The target is the protein component of ribonuclease P from Nitrospinota, part of the enzyme that trims precursor tRNAs. The site combines a glycine-rich loop, the strands and loop beside it, and a helical region carrying basic side chains. The binder is an antibody Fv.

Target sequence: MPDQSFRKHERLLHRPQFKKIMAEGRKQRVEDLCTLFYLPNGLGHHRLGIIASRKIGNAVARNRAKRKIREVFRHHKQAGPAGMDVVVVSGRNLVPLPCTKLESKLSKPLRRMK

Starting design: VH: QVQLQESGPGLVKPSETLSLTCTVSGFPVRANGWHWVRQAPGKGLEWLGVIQGTSWTSYNTPFTSRLTISVDTSKNQFSLKLSSVTAADTAVYYCARDDPIDGTHWGQGTLVTVSS VL: EIVLTQSPDFQSVTPKEKVTITCRASQSVGEDLHWYQQKPDQSPKLLIKHASELVSGIPSRFSGSGSGTDFTLTINSLEAEDAATYYCQQVFTLPLTFGQGTKLEIK

This is the structural model for those sequences.
């Protein structure tokens, strides 16, 4: 089923946005699962971009990783400091991880973004 | 429910520093991004900058050398200082907050005149 | 910096007529565009957020549409109280920017 609760204005869509956040933002590794890059945006809501390269698997694996990351973010739209642009770079070990386990690993990093 | 109110001197001499404060009620100042916008008489709206949290700032390009925005969490206020003002800085100054649910909240605005 | 160009700059309109105001962005802003109304000596009032979302408490005669670079604010049946200046604002990236404004007068 499509993720109908994840709005278009909550997404990072442009390559220059990804480059800026990864160059200027804070970096936080979450075990061997993923890396977060984040930067305040002044906009009163989070925006999410996901990088899932061919290094983590085929298209099915990449889409599964993206779906899980979006699901976790949807549950944390209101958590932590409002107005962060976040890029999540998925690692290979995120792909087999159940969504509930991924959420338990990401909840504290997402609450503590500054 | 969130209310913003600008305060500060209405008259500033050329070459001095314009200093304004926005008092926020109904929401903690450290929890969001807070903006300054101005409007010269008869002119359009001009975004000056934002502070998010206690110290992260971004300023519009023409103002990067003259503008400072800061937060006082104990008073739930954020402030603007604009140095080396000229008559071109005469404007109504607004503080504002963008809220994803309620949209943008604006203060009433305060006129600052730069004159000898 | 993203430049927003509004059209027209000024329009004199008979009550009950339909009014259309456009905003064109110099590059795509997705749907991250707001519309404001400003009456003399008042702060701007948000009408439409994210291109098409009507703000609570704003009359339904106001609507917004568009995405990318081309956006439209529509007032379906103009009322006398709608005489004001209207601004678009992109909230896609810092620095935030406004259009130059469109002044509506009532005949």
């Amino acid at each position: 089923m499509p993720d109908q609760s994840f709005r278009k204005h909550e997404r990072l869509l442009h390559r220059p946005q990804f480059k800026k956040i990864m160059a200027e933002g804070r970096k936080q590794r979450v075990e061997d699962l993923c890396t977060l890059f984040y930067l305040p945006n002044g906009l009163g809501h989070h925006r999410l971009g996901i990088i899932a390269s061919r290094k983590i698997g085929n298209a099915v694996a990449r889409n599964r990783a993206k779906r899980k990351i979006r699901e976790v973010f949807r549950h944390h739209k209101q958590a932590g400091p409002a107005g962060m642009d976040v890029v999540v770079v998925s690692g290979r070990n995120l792909v087999p991880l159940p969504c509930t386990k991924l959420e338990s690993k990401l909840s504290k990093p997402l609450r503590r973004m500054k | 429910q969130v209310q913003l109110q600008e305060s500060g001197p209405g008259l500033v001499k050329p070459s001095e520093t314009l200093s304004l404060t926005c008092t926020v009620s109904g929401f903690p100042v450290r929890a969001n991004g807070w903006h300054w916008v101005r409007q010269a008489p008869g002119k359009g709206l001009e975004w000056l900058g934002v502070i998010q949290g206690t110290s992260w700032t971004s300023y519009n390009t023409p103002f990067t050398s003259r503008l400072t925005i800061s937060v006082d969490t104990s008073k739930n206020q954020f402030s603007l200082k604009l140095s080396s003002v000229t008559a071109a800085d005469t404007a109504v100054y607004y503080c504002a907050r963008d809220d994803p649910i309620d949209g943008t909240h604006w203060g009433q605005g305060t006129l600052v005149t730069v004159s000898s | 910096e993203i430049v927003l160009t509004q059209s027209p700059d000024f329009q004199s309109v008979t009550p009950k007529e339909k009014v259309t105001i456009t905003c064109r962005a110099s590059q795509s802003v997705g749907e991250d565009l707001h519309w404001y109304q400003q009456k003399p000596d008042q702060s701007p009032k948000l009408l439409i957020k994210h291109a098409s979302e009507l703000v609570s408490g704003i009359p339904s005669r106001f609507s917004g549409s568009g995405s990318g670079t081309d956006f439209t604010l529509t007032i379906n049946s103009l009322e006398a109280e709608d005489a004001a200046t209207y601004y678009c604002q992109q909230v896609f990236t810092l620095p935030l920017t406004f259009g130059q404004g469109t002044k509506l007068e009532i005949k």

All structures here are computed, and each outcome is a prediction of how binding changes rather than a measurement. Heavy and light chain residues carry the prefixes H: and L:, while target residues have none. Numbering runs sequentially along each chain and follows no antibody scheme.

Trial 1 changes H:Pro100 to Leu in CDR-H3, where the proline rests against Gly44 and His45. Predicted binding is weaker than for the starting design, which remains the running best. The variant has no reliable pose, so it is only an inference that the proline's rigid ring helps shape the loop for this surface.

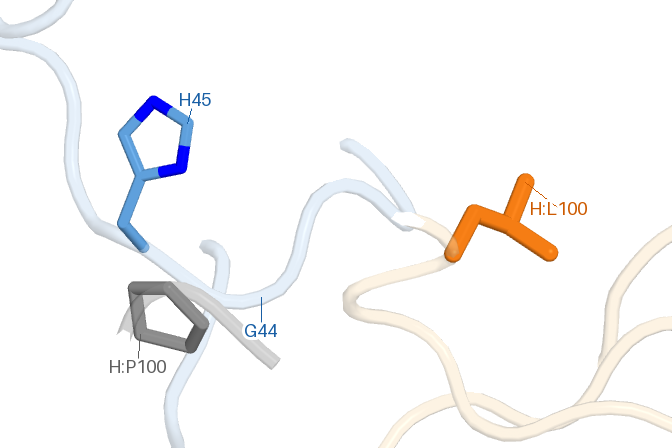
H:Pro100 to Leu, laid onto the earlier pose, with the old side chain gray, the new one orange, and target residues Gly44 and His45 blue. These views use one predicted model apiece and draw its polar contacts as dashes; the text goes by what most predictions agree on, which may be fewer bonds.

Trial 2 changes L:Asp32 to Asn in CDR-L1, where the aspartate grazes His9 and Arg47. The modelled interface improves, and the substitution is carried forward. The asparagine packs against His9, suggesting that a neutral amide settles beside this ring more easily than a carboxylate, which is costlier to strip of water.

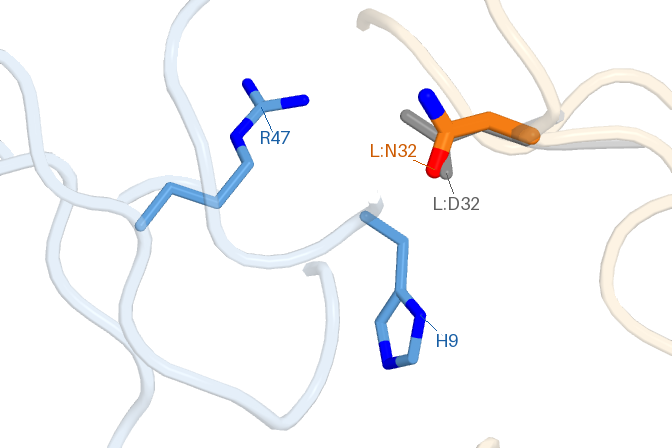
L:Asp32 to Asn, with His9 and Arg47.

Trial 3 pairs H:Arg30 to Lys in CDR-H1 with L:Val91 to Thr in CDR-L3. The arginine has no lasting target contact, and the valine lightly touches Leu43. Predicted affinity decreases. The contacts at both positions stay as they were, so they do not explain the loss or show which substitution causes it.

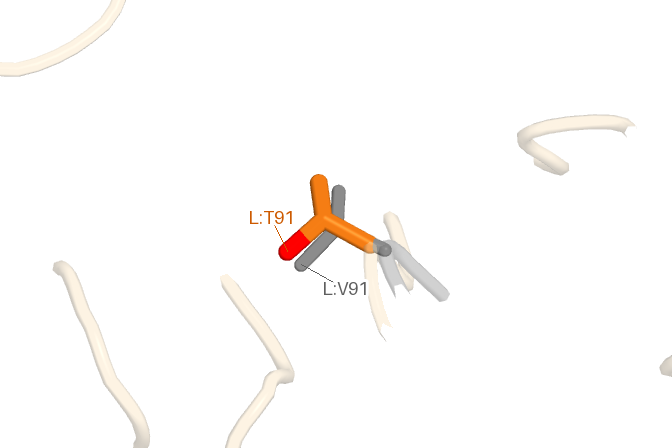
L:Val91 to Thr, with no target residue near enough to draw.

Trial 4 combines L:Glu53 to Arg in CDR-L2 with L:Leu96 to Gly in CDR-L3. The glutamate forms a salt bridge with Arg7, and the leucine brushes Leu43. The pair is predicted to destabilize the complex. The new arginine puts positive charge near Arg7, while the glycine loses touch with the target. Repulsion and lost packing are both plausible causes.

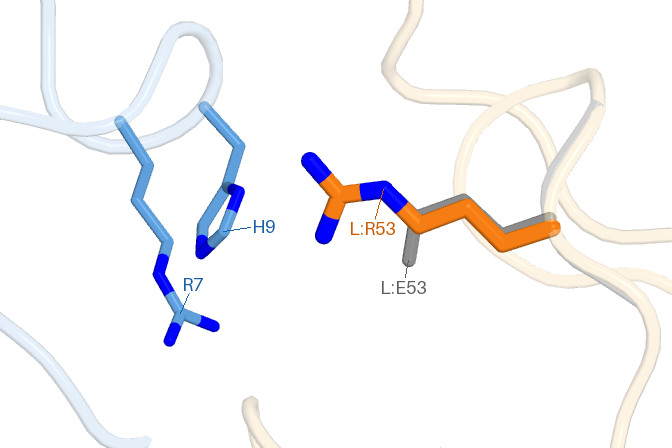
L:Glu53 to Arg near Arg7 and His9, with the old binder laid onto the new pose.

Trial 5 changes H:Trp56 to Tyr in CDR-H2 and L:Glu53 to Gln. In the running best, the tryptophan lies against Pro40 and Asn41, and the glutamate pairs with Arg7. Predicted binding is much weaker, and no dependable pose emerges. A smaller ring may cover less surface, and a neutral amide cannot form a salt bridge, but the two effects cannot be separated.

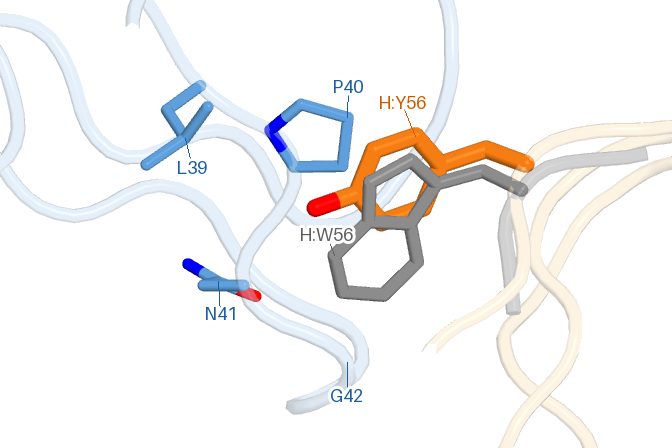
H:Trp56 to Tyr, with Leu39, Pro40, Asn41 and Gly42.

Trial 6 makes the substitution L:Val91 to Thr alone, at the edge of Leu43. The modelled interface deteriorates, so this change is unfavorable even without the lysine of trial 3. Threonine keeps the faint contact and has nearly the shape of valine. The likely cost is a polar hydroxyl where a methyl group suits the surroundings better.

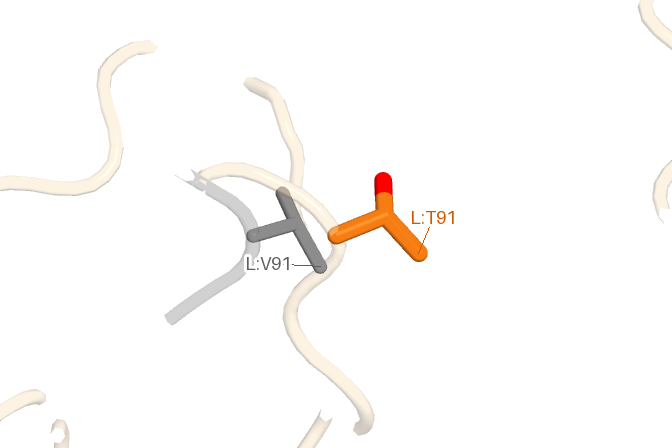
L:Val91 to Thr, shown without target residues because none is close enough.

Trial 7 returns L:Asn32 to Asp and changes L:Phe92 to Val in CDR-L3. The asparagine sits against His9, while the phenylalanine lies on His14 and Gln17 and hydrogen bonds to Arg47 through its backbone. Predicted affinity decreases sharply. The variant cannot be placed with confidence. Aspartate is already the poorer choice in trial 2, and losing the broad aromatic ring probably adds to the cost.

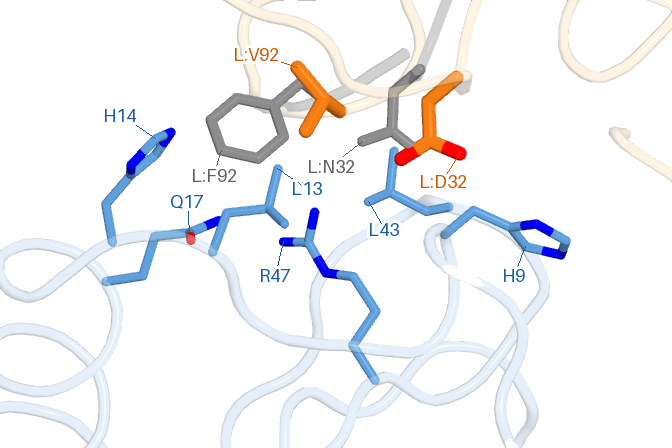
L:Phe92 to Val and L:Asn32 to Asp, with target residues including His9, His14, Gln17 and Arg47.

Trial 8 changes H:Asp98 to Leu and H:Asp102 to Asn, both in CDR-H3. The first aspartate skims Leu43 and Gly44, and the second has no consistent contact. Predicted binding is much stronger, and both substitutions join the running best. The pose shifts: H:Asn102 hydrogen bonds to the Gly44 backbone, and H:Leu98 lightly meets Gly42 and Leu43. In addition, H:His35 now packs against Gly42, and H:Asp99 against Leu43 and Gly44. Shedding negative charge may let the antibody sit closer to this uncharged stretch, though the credit belongs to the pair.

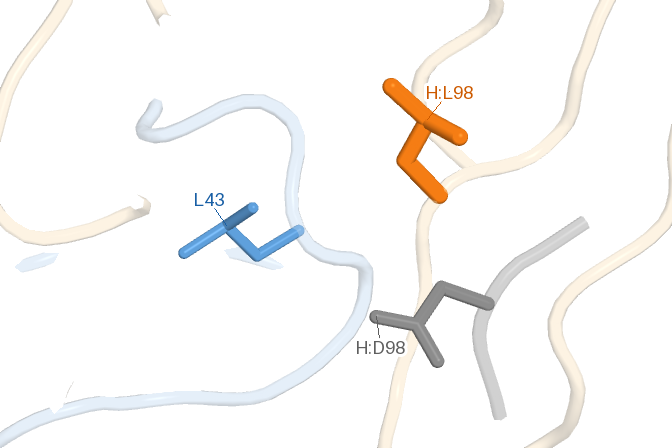
H:Asp98 to Leu, with Leu43.

Trial 9 changes L:Glu31 to His in CDR-L1, where the glutamate just reaches Lys8. The substitution is predicted to destabilize the complex. Histidine keeps a similarly marginal contact, so the difference may be electrostatic: a carboxylate attracts lysine even at a distance, which a mostly neutral ring does far less well.

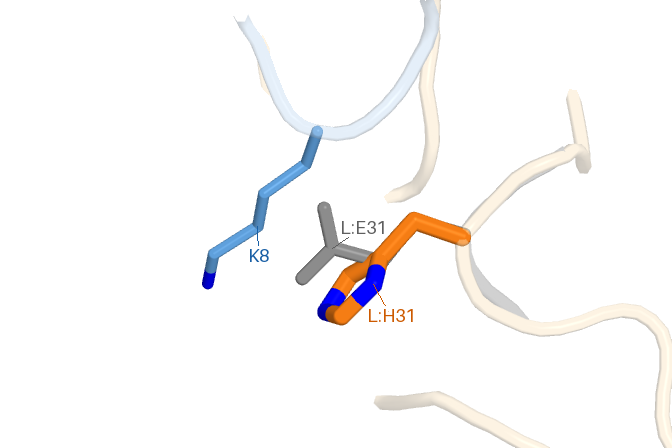
L:Glu31 to His, with Lys8.

Trial 10 changes L:Leu96 to Val, shortening a side chain that brushes Leu43. The modelled interface deteriorates markedly. Valine makes no steady contact, H:Pro100 leaves His45, and the L:Val91 backbone loses a hydrogen bond to Arg47. New contacts from H:Asp99 to His45, L:Glu31 to Lys8 and L:Leu94 to Asn41 do not compensate. Leucine may support the neighboring loops, though the milder loss with glycine in trial 4, on a different background, argues against a simple size rule.

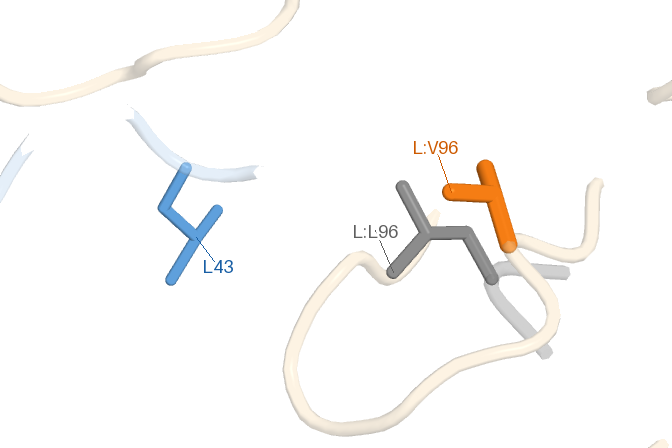
L:Leu96 to Val, with Leu43.

Trial 11 changes H:Asn32 to Phe in CDR-H1, where the asparagine hydrogen bonds to the Gly44 backbone. Predicted affinity decreases. The ring packs against Ala82 instead, and H:Asn102 also loses its bond to Gly44. The added nonpolar contact apparently does not repay the loss of polar partners for the target's backbone.

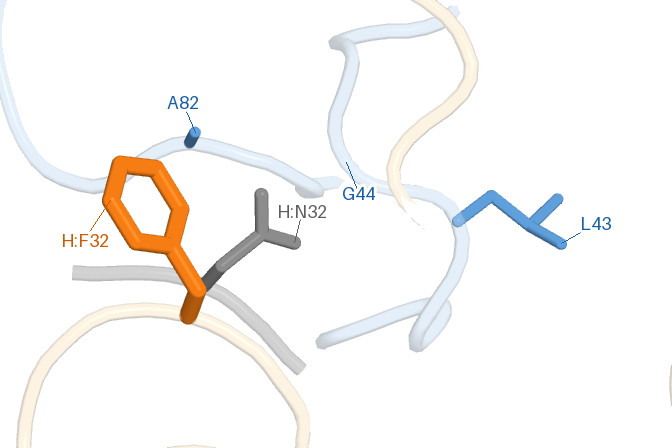
H:Asn32 to Phe, with Leu43, Gly44 and Ala82.

Trial 12 changes L:Thr93 to Tyr in CDR-L3, where the threonine hydrogen bonds to Lys20. The substitution is predicted to stabilize the complex and is kept. Tyrosine lies against Pro16 and Lys20. Nearby, L:Phe92 gains packing with Pro16 and a backbone hydrogen bond to Gln17, while L:Glu31 forms a salt bridge with Lys8. The proline ring and the lysine's hydrocarbon stem seem to reward broad coverage more than a small polar contact.

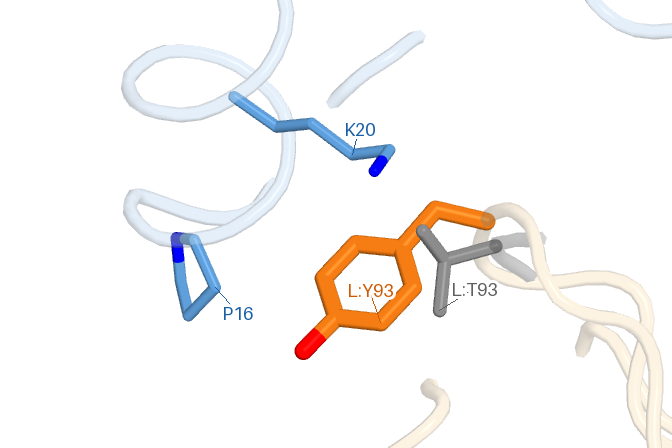
L:Thr93 to Tyr, with Pro16 and Lys20.

Trial 13 changes L:Tyr93 to Ala at that same contact with Pro16 and Lys20. Predicted binding is far weaker. Alanine has no stable contact, L:Phe92 comes away from Pro16, and the salt bridge between L:Glu31 and Lys8 disappears. Bulk at this position probably helps seat the surrounding light chain loops as well.

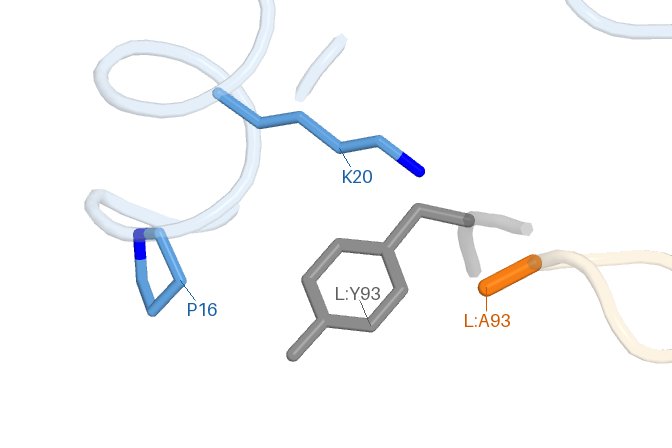
L:Tyr93 to Ala, with Pro16 and Lys20.

Trial 14 changes H:Gly33 to Gln in CDR-H1, where the glycine makes glancing contact with Gly42. Predicted affinity decreases steeply. Glutamine packs along Gly42, Leu43 and Gly44, and other binder residues gain contacts with Asn41, Leu13 and Gln17. However, H:His35, H:Asp99 and H:Pro100 lose their packing with Gly42, Leu43 and His45, respectively. The added side chain likely acts as a wedge where glycine allows a close fit.

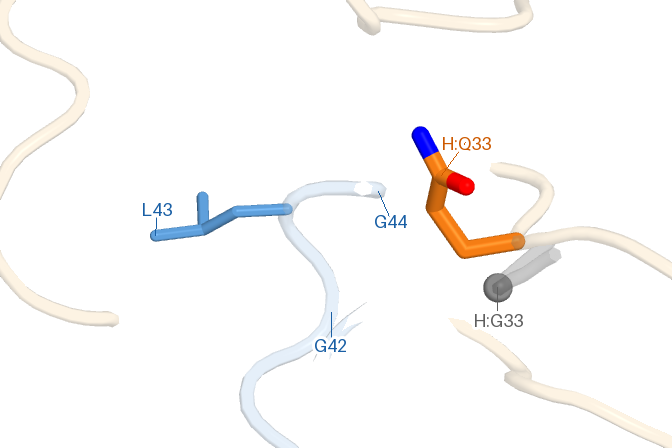
H:Gly33 to Gln, with Gly42, Leu43 and Gly44.

Trial 15 changes L:Gly30 to Thr in CDR-L1, at the fringe of His14. The modelled interface deteriorates greatly. Threonine finds no lasting partner, and packing is lost between L:Phe92 and Pro16, L:Tyr93 and Lys20, and H:Gln52 and Gly83. Such scattered losses suggest that a branched side chain alters the loop's shape or the way the Fv sits.

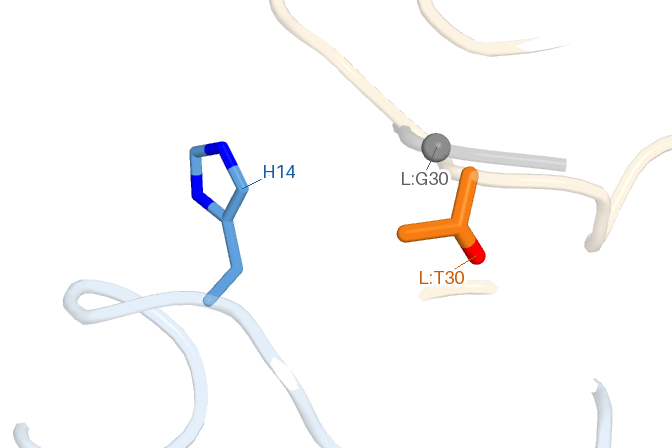
L:Gly30 to Thr, with His14.

Trial 16 combines H:Val50 to Ser with H:Trp56 to Tyr in CDR-H2. The valine grazes Gly42, and the tryptophan covers Pro40. Together the substitutions are predicted to destabilize the complex severely. Serine loses target contact, while tyrosine still meets Pro40 and H:Asp99 gains a hydrogen bond to His45. Reduced nonpolar bulk may be responsible. Both variants carrying H:Tyr56 fare badly, but neither isolates it.

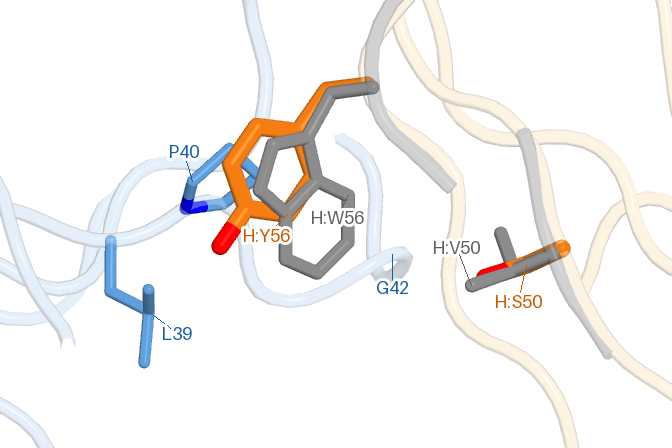
H:Trp56 to Tyr and H:Val50 to Ser, with Leu39, Pro40 and Gly42.

Trial 17 changes L:Tyr93 to Leu, replacing the ring that lies on Pro16 and Lys20. Predicted affinity is essentially unchanged, and the running best keeps tyrosine. Leucine covers the same residues and Gln17, although the L:Leu94 backbone loses its hydrogen bond to Lys20. This position appears to need a sizable nonpolar surface, which need not be aromatic.

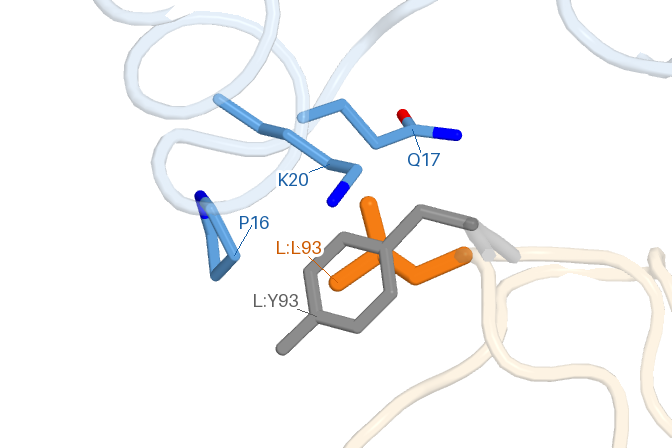
L:Tyr93 to Leu, with Pro16, Gln17 and Lys20.

Trial 18 pairs H:Asn32 to Leu with L:Tyr93 to Trp. The asparagine bonds to the Gly44 backbone, and the tyrosine rests on Pro16 and Lys20. Predicted binding is weaker. Tryptophan keeps the tyrosine's contacts and H:Asp99 gains a hydrogen bond to His45, but leucine only skims Gly44 and Ala82. The missing bond to Gly44 would fit trial 11, though a cost from tryptophan cannot be excluded.

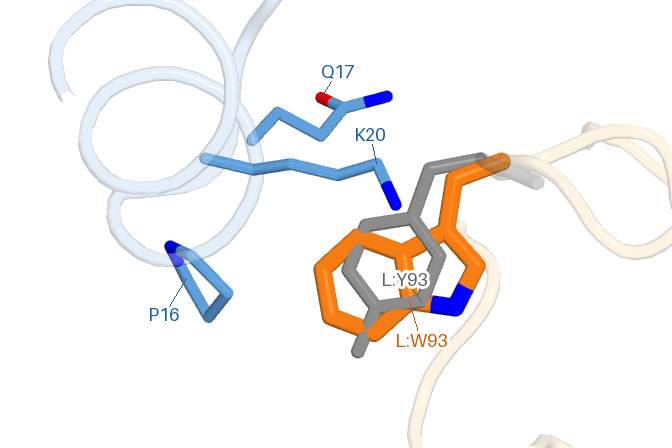
L:Tyr93 to Trp, with Pro16, Gln17 and Lys20.

The best design overall comes from trial 12 and carries L:Asp32 to Asn, H:Asp98 to Leu, H:Asp102 to Asn and L:Thr93 to Tyr. Its predicted binding is much stronger than that of the start, and its interface is modelled with confidence.

Final design: VH: QVQLQESGPGLVKPSETLSLTCTVSGFPVRANGWHWVRQAPGKGLEWLGVIQGTSWTSYNTPFTSRLTISVDTSKNQFSLKLSSVTAADTAVYYCARLDPINGTHWGQGTLVTVSS VL: EIVLTQSPDFQSVTPKEKVTITCRASQSVGENLHWYQQKPDQSPKLLIKHASELVSGIPSRFSGSGSGTDFTLTINSLEAEDAATYYCQQVFYLPLTFGQGTKLEIK

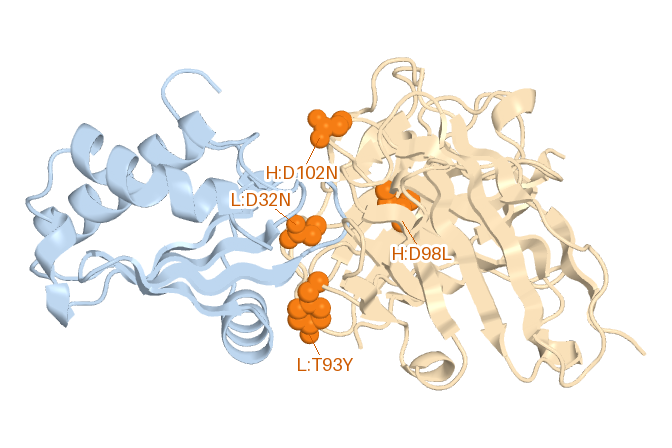
The whole final complex, with the target pale blue, the binder pale orange, and side chains that differ from the start as orange spheres.

Against this target, the predictions favor neutral hydrogen bonding partners for the loop backbones: H:Asn32 and H:Asn102 at Gly44, H:His35 at Gly42, and H:Gln52 at Gly42, Ala82 and Gly83. The histidine and glutamine are never varied, so their role rests on contacts alone. A less acidic CDR-H3, with H:Leu98 and H:Asn102 together, is also favored. Nonpolar packing surrounds these bonds, with H:Trp56 on Pro40, H:Pro100 and H:Ile101 on His45, and L:Val91 on Leu43.

On the helical side, the predictions favor L:Phe92 over His14, Pro16 and Gln17, tyrosine or leucine at L:93 over Pro16 and Lys20, and neutral L:Asn32. Acidic side chains suit the positions facing basic ones, L:Glu53 at Arg7 and L:Glu31 at Lys8. The predictions argue against adding bulk at H:Gly33 or L:Gly30, shrinking L:Leu96 or cutting L:93 to a small residue, making L:Val91 polar, or making H:Asn32 hydrophobic. Several of the largest predicted losses arise at residues that scarcely touch the target, so sparse contact is a poor guide to which positions are free to change.